# Designing an antibody against a bacterial rhodanese-like domain-containing protein

Target sequence: MQTLTAEQLRRVIEGPQRVPVINVLDQDSYEQKHIPESVSVPLSEPNFVDQVDEQVSNCTDPVVVYCASSSCDASERAAEKLERAGFTGVRDFEAGVEGWAEAGYRLEGEGESRPN

Starting antibody Fv, numbered sequentially along each chain: VH: DVQLQESGPSLVKPSQTLSLTCSVTGDSVNSSRRSWIRKFPGNRLEYMGYVSRFGAEYYNPSLKSRISITRDTSKNQYYLDLNSVTTEDTATYYCANNPRGYWGQGTLVTVSA VL: DIVLTQSPATLSVTPGNSVSLSCRASQSVSINLHWYQQKSHESPRLLIKFASSLMSGIPSRFSGSGSGTDFTLSINSVETEDFGMYFCQQSHLGKYTFGGGTKLEIK

Folding the sequences together gives this model.
């Protein structure tokens, strides 16, 4: 399983090709705060793999998963589930929502003020 | 280059089963989600259902008792069966791989006595 | 069951002017909202996926915005090839519905 840093994820998001960035927490957590341009696909959904598959054209396409923090293992479990299903471009942003904020990057959601 | 092509009857009688085939080229039928969508007269679109590359099925609840979507990897095709049709099932039927953006040309099916 | 309401039903515009098309969801779909164009006798064409991601080959005069329940498709400086039907479609939690469409026509 491959991982990436917050700076690497920022470059992915700002890049010319959209790479799916998947928040694997429950929908309520996503709605409160999430990385901009990311989508909610809870790991708890029975059709999790199918929902992620919708985000890509091929199972070889790059996909990033993340959860709340480096102490949250949900994104690692999500990446393993996707790899077992045949996804070969999965990367885990282990630092999660907290690591994104600690790097100084903006979050979105109902619990977030506009940047200022 | 991925292409999808619908085939099947253009006229079906009420109470019969509508059966359509989607032929896939440039991709394996098992490599992605395979959907059916229809467009009624008056420009209303309805998502009918899909079969995932993992075999999971989704059917629109309004059709659930009447619809089946299946696939055949040896022919690289997938199918729509819609039972007990009425004149209200008259529509243009599309096979699709949305939201990836691949659609067939569509086939008009008229349900008439 | 998530209902998508598109407004207006018909939008008349002179080429060169800009327009915005609205899609409102009956409950939050996050950013799982996609925009299609369909011209007469053609298959739908995906313009924008996930609220704001422009598909390859789509002119930059198209843009999308929104999240949750309120979404907008914007066309800056409408061209004659842009007239036709526009549909929003949601895919939240693997459940799929379409809006009723907006017809963009020449004024």
């Amino acid at each position: 399983m491959q991982t990436l840093t917050a700076e690497q994820l920022r470059r992915v998001i700002e890049g010319p090709q959209r790479v799916p960035v998947i928040n694997v927490l429950d929908q309520d957590s996503y709605e409160q705060k999430h990385i901009p341009e990311s989508v909610s696909v809870p790991l708890s959904e029975p059709n999790f793999v199918d929902q992620v598959d919708e985000q890509v054209s091929n199972c070889t396409d790059p996909v990033v998963v993340y959860c709340a923090s480096s102490s949250c293992d949900a994104s690692e479990r999500a990446a393993e589930k996707l790899e077992r299903a045949g996804f070969t471009g999965v990367r885990d942003f282990e630092a999660g929502v907290e690591g994104w904020a600690e790097a100084g990057y903006r979050l979105e959601g109902e619990g977030e003020s506009r940047p200022n | 280059d991925v292409q999808l092509q619908e085939s099947g009857p253009s006229l079906v009688k009420p109470s019969q089963t509508l059966s359509l085939t989607c032929s896939v080229t440039g991709d394996s039928v098992n490599s992605s989600r395979r959907s059916w969508i229809r467009k009624f007269p008056g420009n209303r679109l309805e998502y009918m259902g899909y079969v995932s590359r993992f075999g999971a099925e989704y059917y629109n609840p309004s059709l659930k008792s009447r619809i089946s979507i299946t696939r055949d990897t040896s022919k690289n095709q997938y199918y729509l069966d819609l039972n007990s049709v009425t004149t209200e099932d008259t529509a243009t039927y599309y096979c699709a791989n949305n939201p990836r953006g691949y659609w067939g040309q569509g086939t008009l099916v008229t349900v008439s006595a | 069951d998530i209902v998508l309401t598109q407004s207006p039903a018909t939008l008349s515009v002179t080429p060169g002017n800009s327009v915005s098309l609205s899609c409102r969801a009956s409950q939050s779909v996050s950013i799982n909202l996609h925009w299609y164009q369909q011209k007469s006798h053609e298959s739908p064409r995906l313009l924008i996926k996930f609220a704001s991601s422009l598909m390859s080959g789509i002119p930059s005069r198209f843009s999308g915005s929104g999240s949750g329940t309120d979404f907008t498709l914007s066309i800056n400086s409408v061209e004659t090839e842009d007239f036709g039907m526009y549909f929003c479609q949601q895919s939240h939690l693997g459940k799929y519905t379409f809006g009723g469409g907006t017809k963009l026509e020449i004024k």

Every structure and effect described here comes from comparing computed models, not from measurement.

## Design 1: heavy-chain R33H/F54K, light-chain S30Q/F50T

Problem: Heavy-chain R33 bonds to target D50 and E54, and F54 rests on target V49 and A85. Light-chain S30 hydrogen-bonds to target Y30, and F50 lies against target R18 and Q55. What does R33H/F54K with S30Q/F50T do?

Solution: The design is predicted to bind worse, so the start remains the incumbent. No reliable pose emerges, and no single replacement can be blamed.

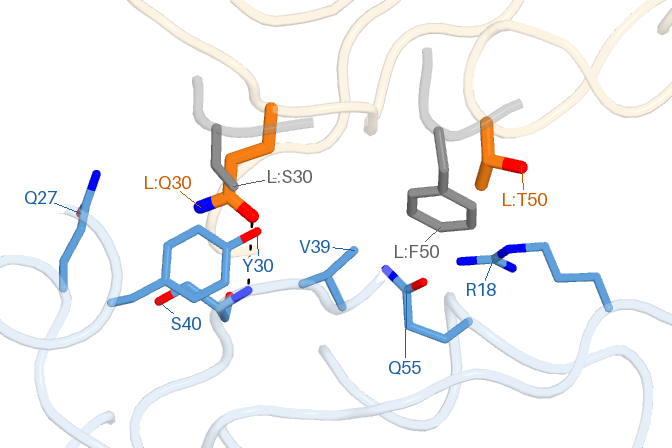
Light-chain S30Q/F50T near target R18, Y30 and Q55, with old side chains gray, new ones orange and target residues blue. These views use one predicted model apiece and draw its polar contacts as dashes; a bond that most other predictions lack is treated as absent in the text.

## Design 2: heavy-chain R53Y

Problem: Heavy-chain R53 packs against target D53 and forms a salt bridge with it. How does tyrosine fare here?

Solution: The predicted effect is strongly negative, and R53 stays. The pose is uncertain, but losing the positive charge that pairs with the aspartate is a likely cause.

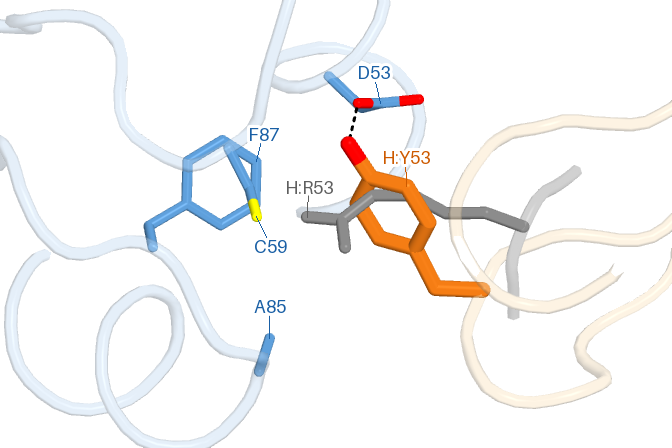
Heavy-chain R53Y beside target D53, C59, A85 and F87.

## Design 3: heavy-chain F54L, light-chain N32D

Problem: Heavy-chain F54 covers target V49 and A85, while light-chain N32 grazes target V39 and Q55. What follows from F54L with N32D?

Solution: This pair is predicted to bind far worse and is dropped. Without a dependable pose, the lost ring and the added negative charge both remain suspects.

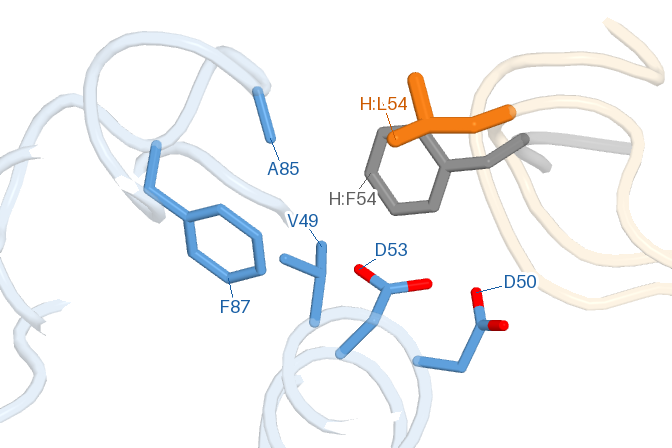
Heavy-chain F54L near target V49, D53 and A85.

## Design 4: heavy-chain S32R/F54Y, light-chain I31L/Y96K

Problem: Heavy-chain S32 has no lasting contact, and F54 meets target V49 and A85. Light-chain I31 touches target V39, and Y96 packs and hydrogen-bonds with target E54. How does S32R/F54Y with I31L/Y96K compare?

Solution: The predicted effect is negative, leaving the incumbent in place. The complex is too uncertain for contacts to explain why.

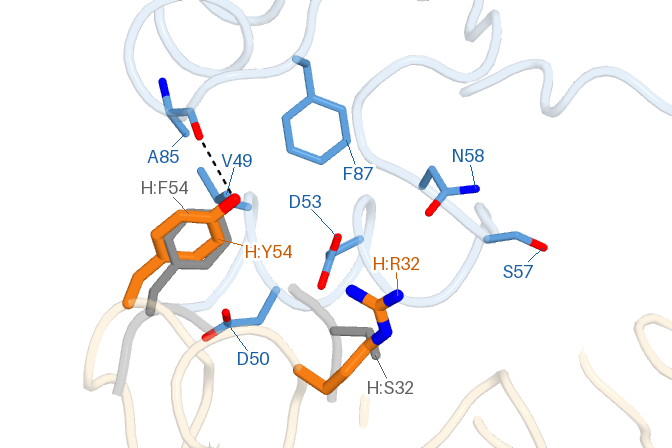
Heavy-chain S32R/F54Y near target V49, D53, S57 and A85.

## Design 5: heavy-chain A56N, light-chain L93G

Problem: Heavy-chain A56 only brushes target D50, and light-chain L93 skims target Q27, P42, E45, N47 and Q51. What happens with A56N and L93G?

Solution: The design is predicted to bind better and becomes the incumbent. Heavy-chain N56 packs and hydrogen-bonds with target D50, while the light-chain G93 backbone bonds to target N47. Light-chain S30 trades its bond to target Y30 for packing. The amide may suit the aspartate, and glycine may let its loop approach, but their contributions cannot be separated.

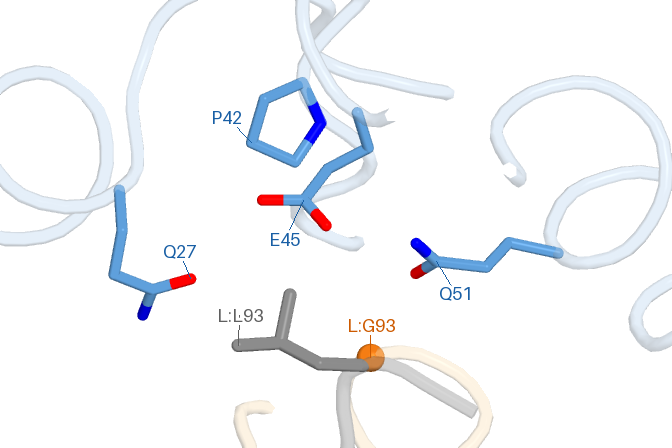
Light-chain L93G near target Q27, P42, E45 and Q51.

## Design 6: light-chain F50R

Problem: Light-chain F50 sits against target R18 and Q55. What does arginine do there?

Solution: F50R is predicted to bind worse, so F50 stays. The arginine packs and hydrogen-bonds with target Q55 but loses R18. A neutral ring probably suits that positively charged neighbor better than a like charge does.

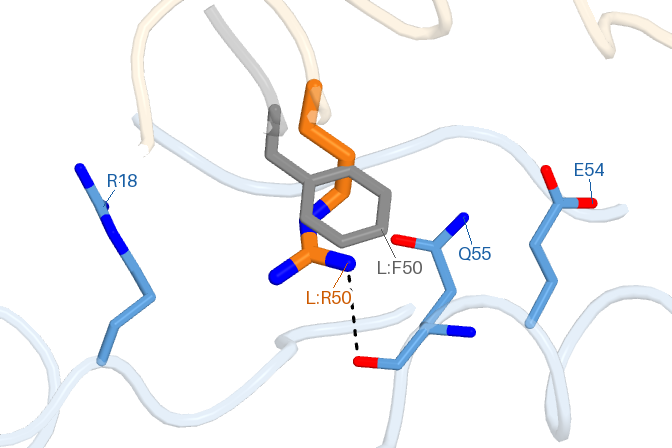
Light-chain F50R beside target R18, E54 and Q55.

## Design 7: heavy-chain S52T

Problem: Heavy-chain S52, in CDR-H2, hydrogen-bonds to target D50. Does threonine's extra methyl group matter?

Solution: The predicted effect is positive, and S52T joins the incumbent. Threonine keeps the bond and adds packing against target D50, plausibly filling space without giving up the hydroxyl. Elsewhere, light-chain S28 gains a bond to target E31.

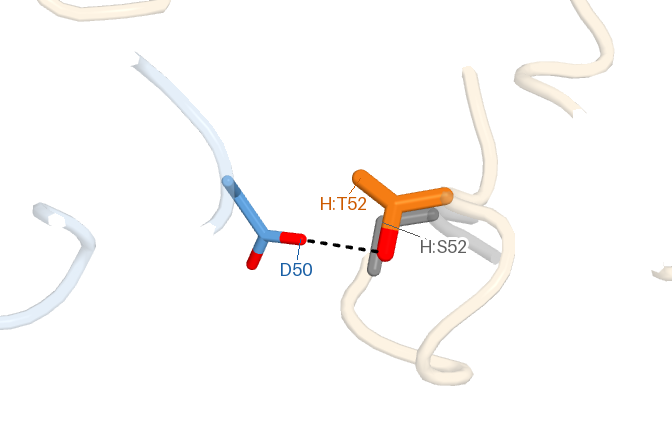
Heavy-chain S52T beside target D50.

## Design 8: heavy-chain N30T

Problem: Heavy-chain N30 makes no steady contact with the target. What changes with threonine?

Solution: Predicted binding is about the same, and N30T is not kept. Threonine also stays clear of the target, which likely explains the indifference.

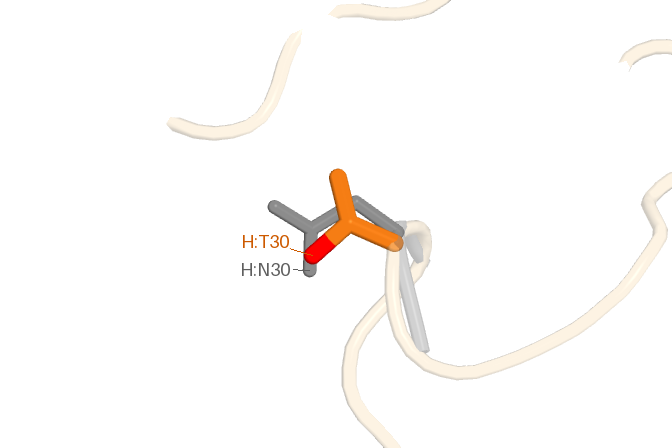
Heavy-chain N30T, with no target residue near enough to draw.

## Design 9: heavy-chain F54Q/N56R/P99Y, light-chain S28N

Problem: Heavy-chain F54 packs against target V49 and D53, N56 holds target D50, and P99 grazes target E54. Light-chain S28 bonds to target Q27 and E31. What comes of F54Q/N56R/P99Y with S28N?

Solution: The combination is predicted to bind far worse and is discarded. Heavy-chain R56 forms a salt bridge with target D50 and bonds to the P46 backbone, but heavy-chain Q54 and Y99 and light-chain N28 make only glancing contact. The lost packing and bonds may outweigh the gains.

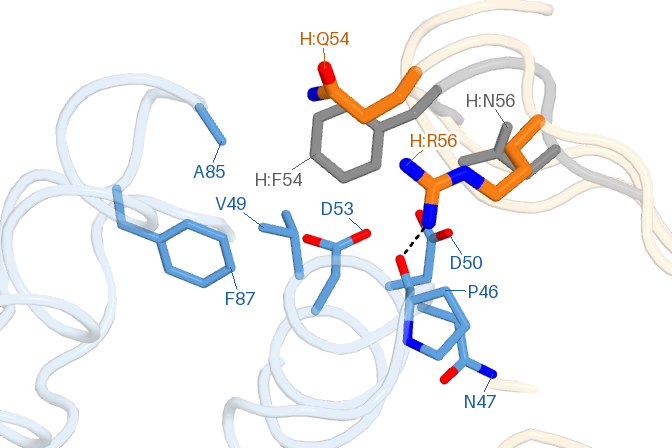
Heavy-chain F54Q/N56R near target P46, V49, D50 and D53.

## Design 10: heavy-chain N56T

Problem: Heavy-chain N56 both packs and hydrogen-bonds with target D50. How does threonine compare?

Solution: The predicted effect is strongly negative, so N56 remains. Threonine keeps a hydrogen bond but loses the packing. Its shorter, branched side chain may fit the aspartate less closely.

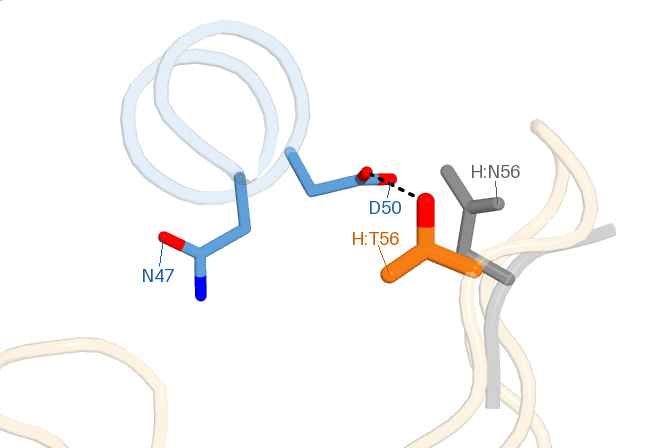
Heavy-chain N56T near target N47 and D50.

## Design 11: light-chain S30I

Problem: Light-chain S30 lies against target Y30 and V39. What does the larger, nonpolar isoleucine do?

Solution: The predicted effect is roughly neutral, and the incumbent stands. Isoleucine extends the packing to target S40, and light-chain K49 bonds to target S57. However, light-chain S28 and G93 lose their bonds to target E31 and N47, so gains and losses may cancel.

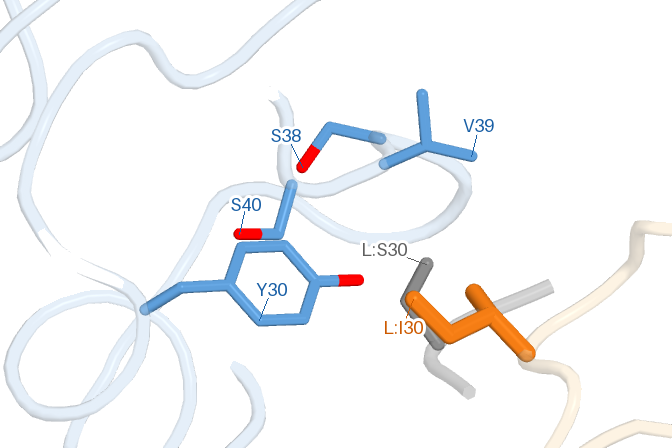
Light-chain S30I near target Y30, V39 and S40.

## Design 12: heavy-chain N56V

Problem: Heavy-chain N56 offers target D50 both packing and a hydrogen bond. What happens with valine?

Solution: N56V is predicted to bind far worse and is set aside. Valine packs against the aspartate but cannot hydrogen-bond through its side chain. Together with N56T, this suggests that the site favors asparagine's combination of reach and polarity over a short, branched residue.

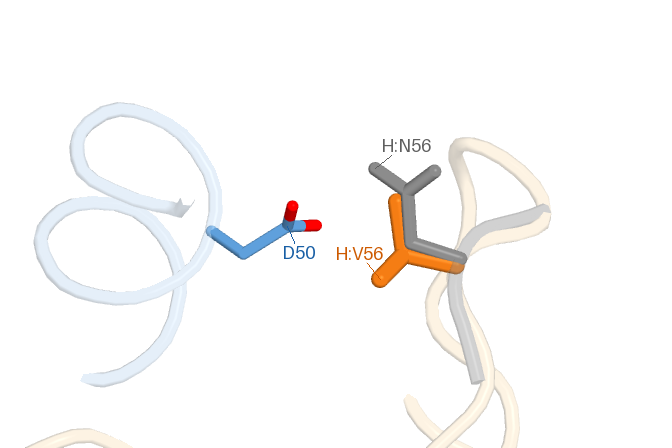
Heavy-chain N56V beside target D50.

## Design 13: light-chain I31L

Problem: Light-chain I31, in CDR-L1, packs against target V39. Does its isomer leucine behave differently?

Solution: I31L is predicted to bind far better, making it the incumbent. Leucine reaches target E37 as well as V39, and light-chain S30 gains a bond to the target S40 backbone. Branching farther from the backbone probably helps the loop settle. Design 4 also contained I31L, showing how a group can hide a useful replacement.

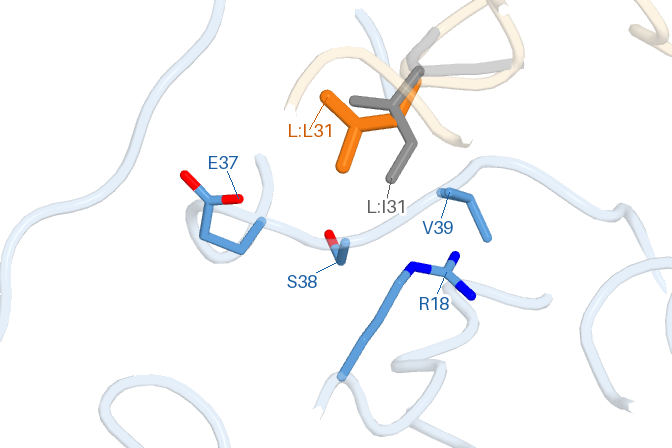
Light-chain I31L near target R18, E37, S38 and V39.

## Design 14: heavy-chain R33L/E57L/P99R, light-chain S52K

Problem: Heavy-chain R33 bonds to the target D50 backbone and forms a salt bridge with target E54. Heavy-chain E57 has no stable contact, P99 brushes target E54, and light-chain S52 grazes target E37. What does R33L/E57L/P99R with S52K do?

Solution: The predicted effect is positive, and all four enter the incumbent. Heavy-chain R99 pairs with target D53, packs against E54 and S57, and bonds to the V56 and S57 backbone. Light-chain K52 pairs with target E37. Heavy-chain L33 retains only packing on target E54, and heavy-chain L57 makes no lasting contact.

Heavy-chain N56 loses its packing on target D50, and light-chain S91 its bond to target E54. The new salt bridges may outweigh the losses, though no replacement is tested alone.

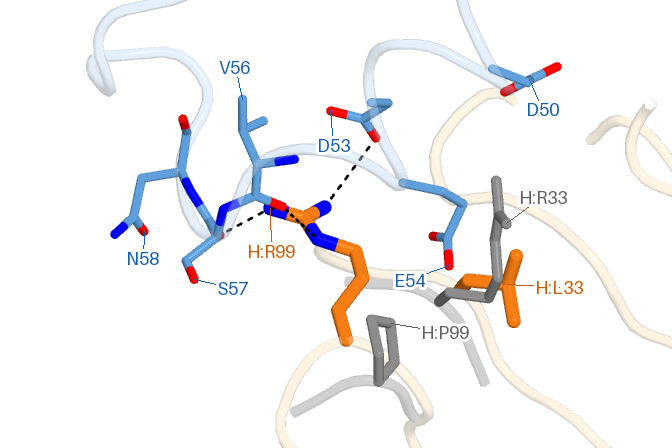
Heavy-chain R33L/P99R near target D53, E54, V56 and S57.

## Design 15: heavy-chain L33I/T52V/F54Y, light-chain F50Y

Problem: Heavy-chain L33 touches target E54, T52 bonds to target D50, and F54 covers target V49, D53 and A85. Light-chain F50 meets target R18 and Q55. How do the conservative replacements L33I/T52V/F54Y and F50Y fare?

Solution: They are predicted to bind far worse, and none is kept. Heavy-chain I33 loses contact, V52 packs without a hydrogen bond, and Y54 gives up target D53 while bonding to the A85 backbone. Light-chain Y50 keeps its partners, but light-chain N32 loses its bond to target Q55. The missing hydroxyl at heavy-chain 52 is one plausible cause.

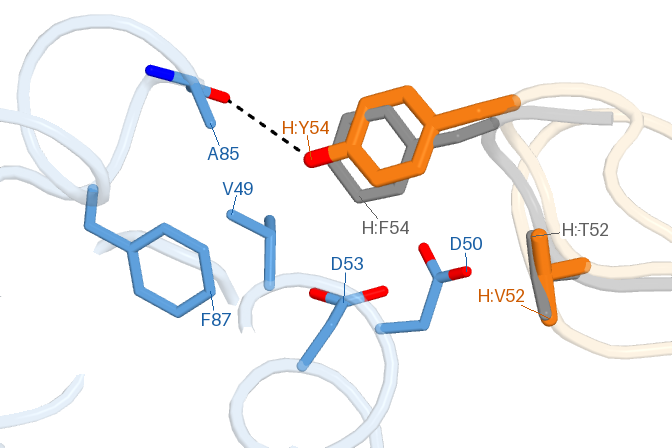
Heavy-chain T52V/F54Y near target V49, D50, D53 and A85.

## Design 16: heavy-chain T52G, light-chain S30N

Problem: Heavy-chain T52 packs and hydrogen-bonds with target D50. Light-chain S30 touches target Y30 and V39 and bonds to the S40 backbone. What results from T52G with S30N?

Solution: The predicted effect is strongly negative, so the incumbent holds. Glycine hardly reaches target D50, although the neighboring heavy-chain backbone now bonds to it. Light-chain N30 keeps the packing but loses the bond to target S40, and light-chain S28 and L31 also shed contacts. Either replacement could be responsible.

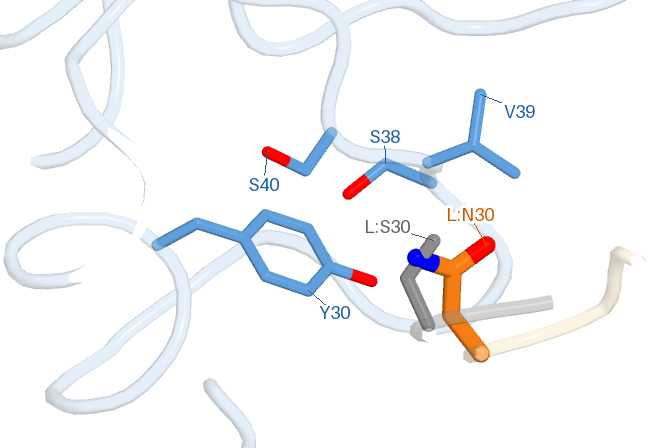
Light-chain S30N near target Y30, V39 and S40.

## What this target wants from a binder

Design 14 is the best overall, with a confidently modeled interface, and is predicted to bind far better than the start. It carries heavy-chain R33L/S52T/A56N/E57L/P99R and light-chain I31L/S52K/L93G.

Final sequences: VH: DVQLQESGPSLVKPSQTLSLTCSVTGDSVNSSLRSWIRKFPGNRLEYMGYVTRFGNLYYNPSLKSRISITRDTSKNQYYLDLNSVTTEDTATYYCANNRRGYWGQGTLVTVSA VL: DIVLTQSPATLSVTPGNSVSLSCRASQSVSLNLHWYQQKSHESPRLLIKFAKSLMSGIPSRFSGSGSGTDFTLSINSVETEDFGMYFCQQSHGGKYTFGGGTKLEIK

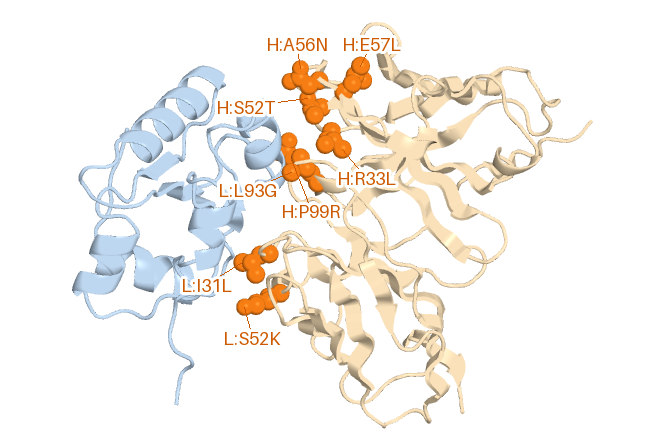
The final complex, with the target pale blue, the binder pale orange and side chains that differ from the start as orange spheres.

The predictions favor polar and positive partners along the target's acidic helix. Heavy-chain T52 and N56 hydrogen-bond to target D50, heavy-chain R53 and R99 pair with target D53, and light-chain Y96 bonds to target E54. Heavy-chain F54 covers target V49 and A85; every design replacing it is predicted to bind worse, though always alongside other changes.

On the light chain, the models favor leucine at 31 against target E37 and V39, and a neutral ring at 50 against target R18 and Q55. Light-chain K52 and G93 meet target E37 and N47, but like heavy-chain R99, they are supported only as parts of groups.

The predictions argue against tyrosine at heavy-chain 53, short branched residues at heavy-chain 56 and arginine at light-chain 50. More tentatively, they discourage removing the hydroxyl at heavy-chain 52.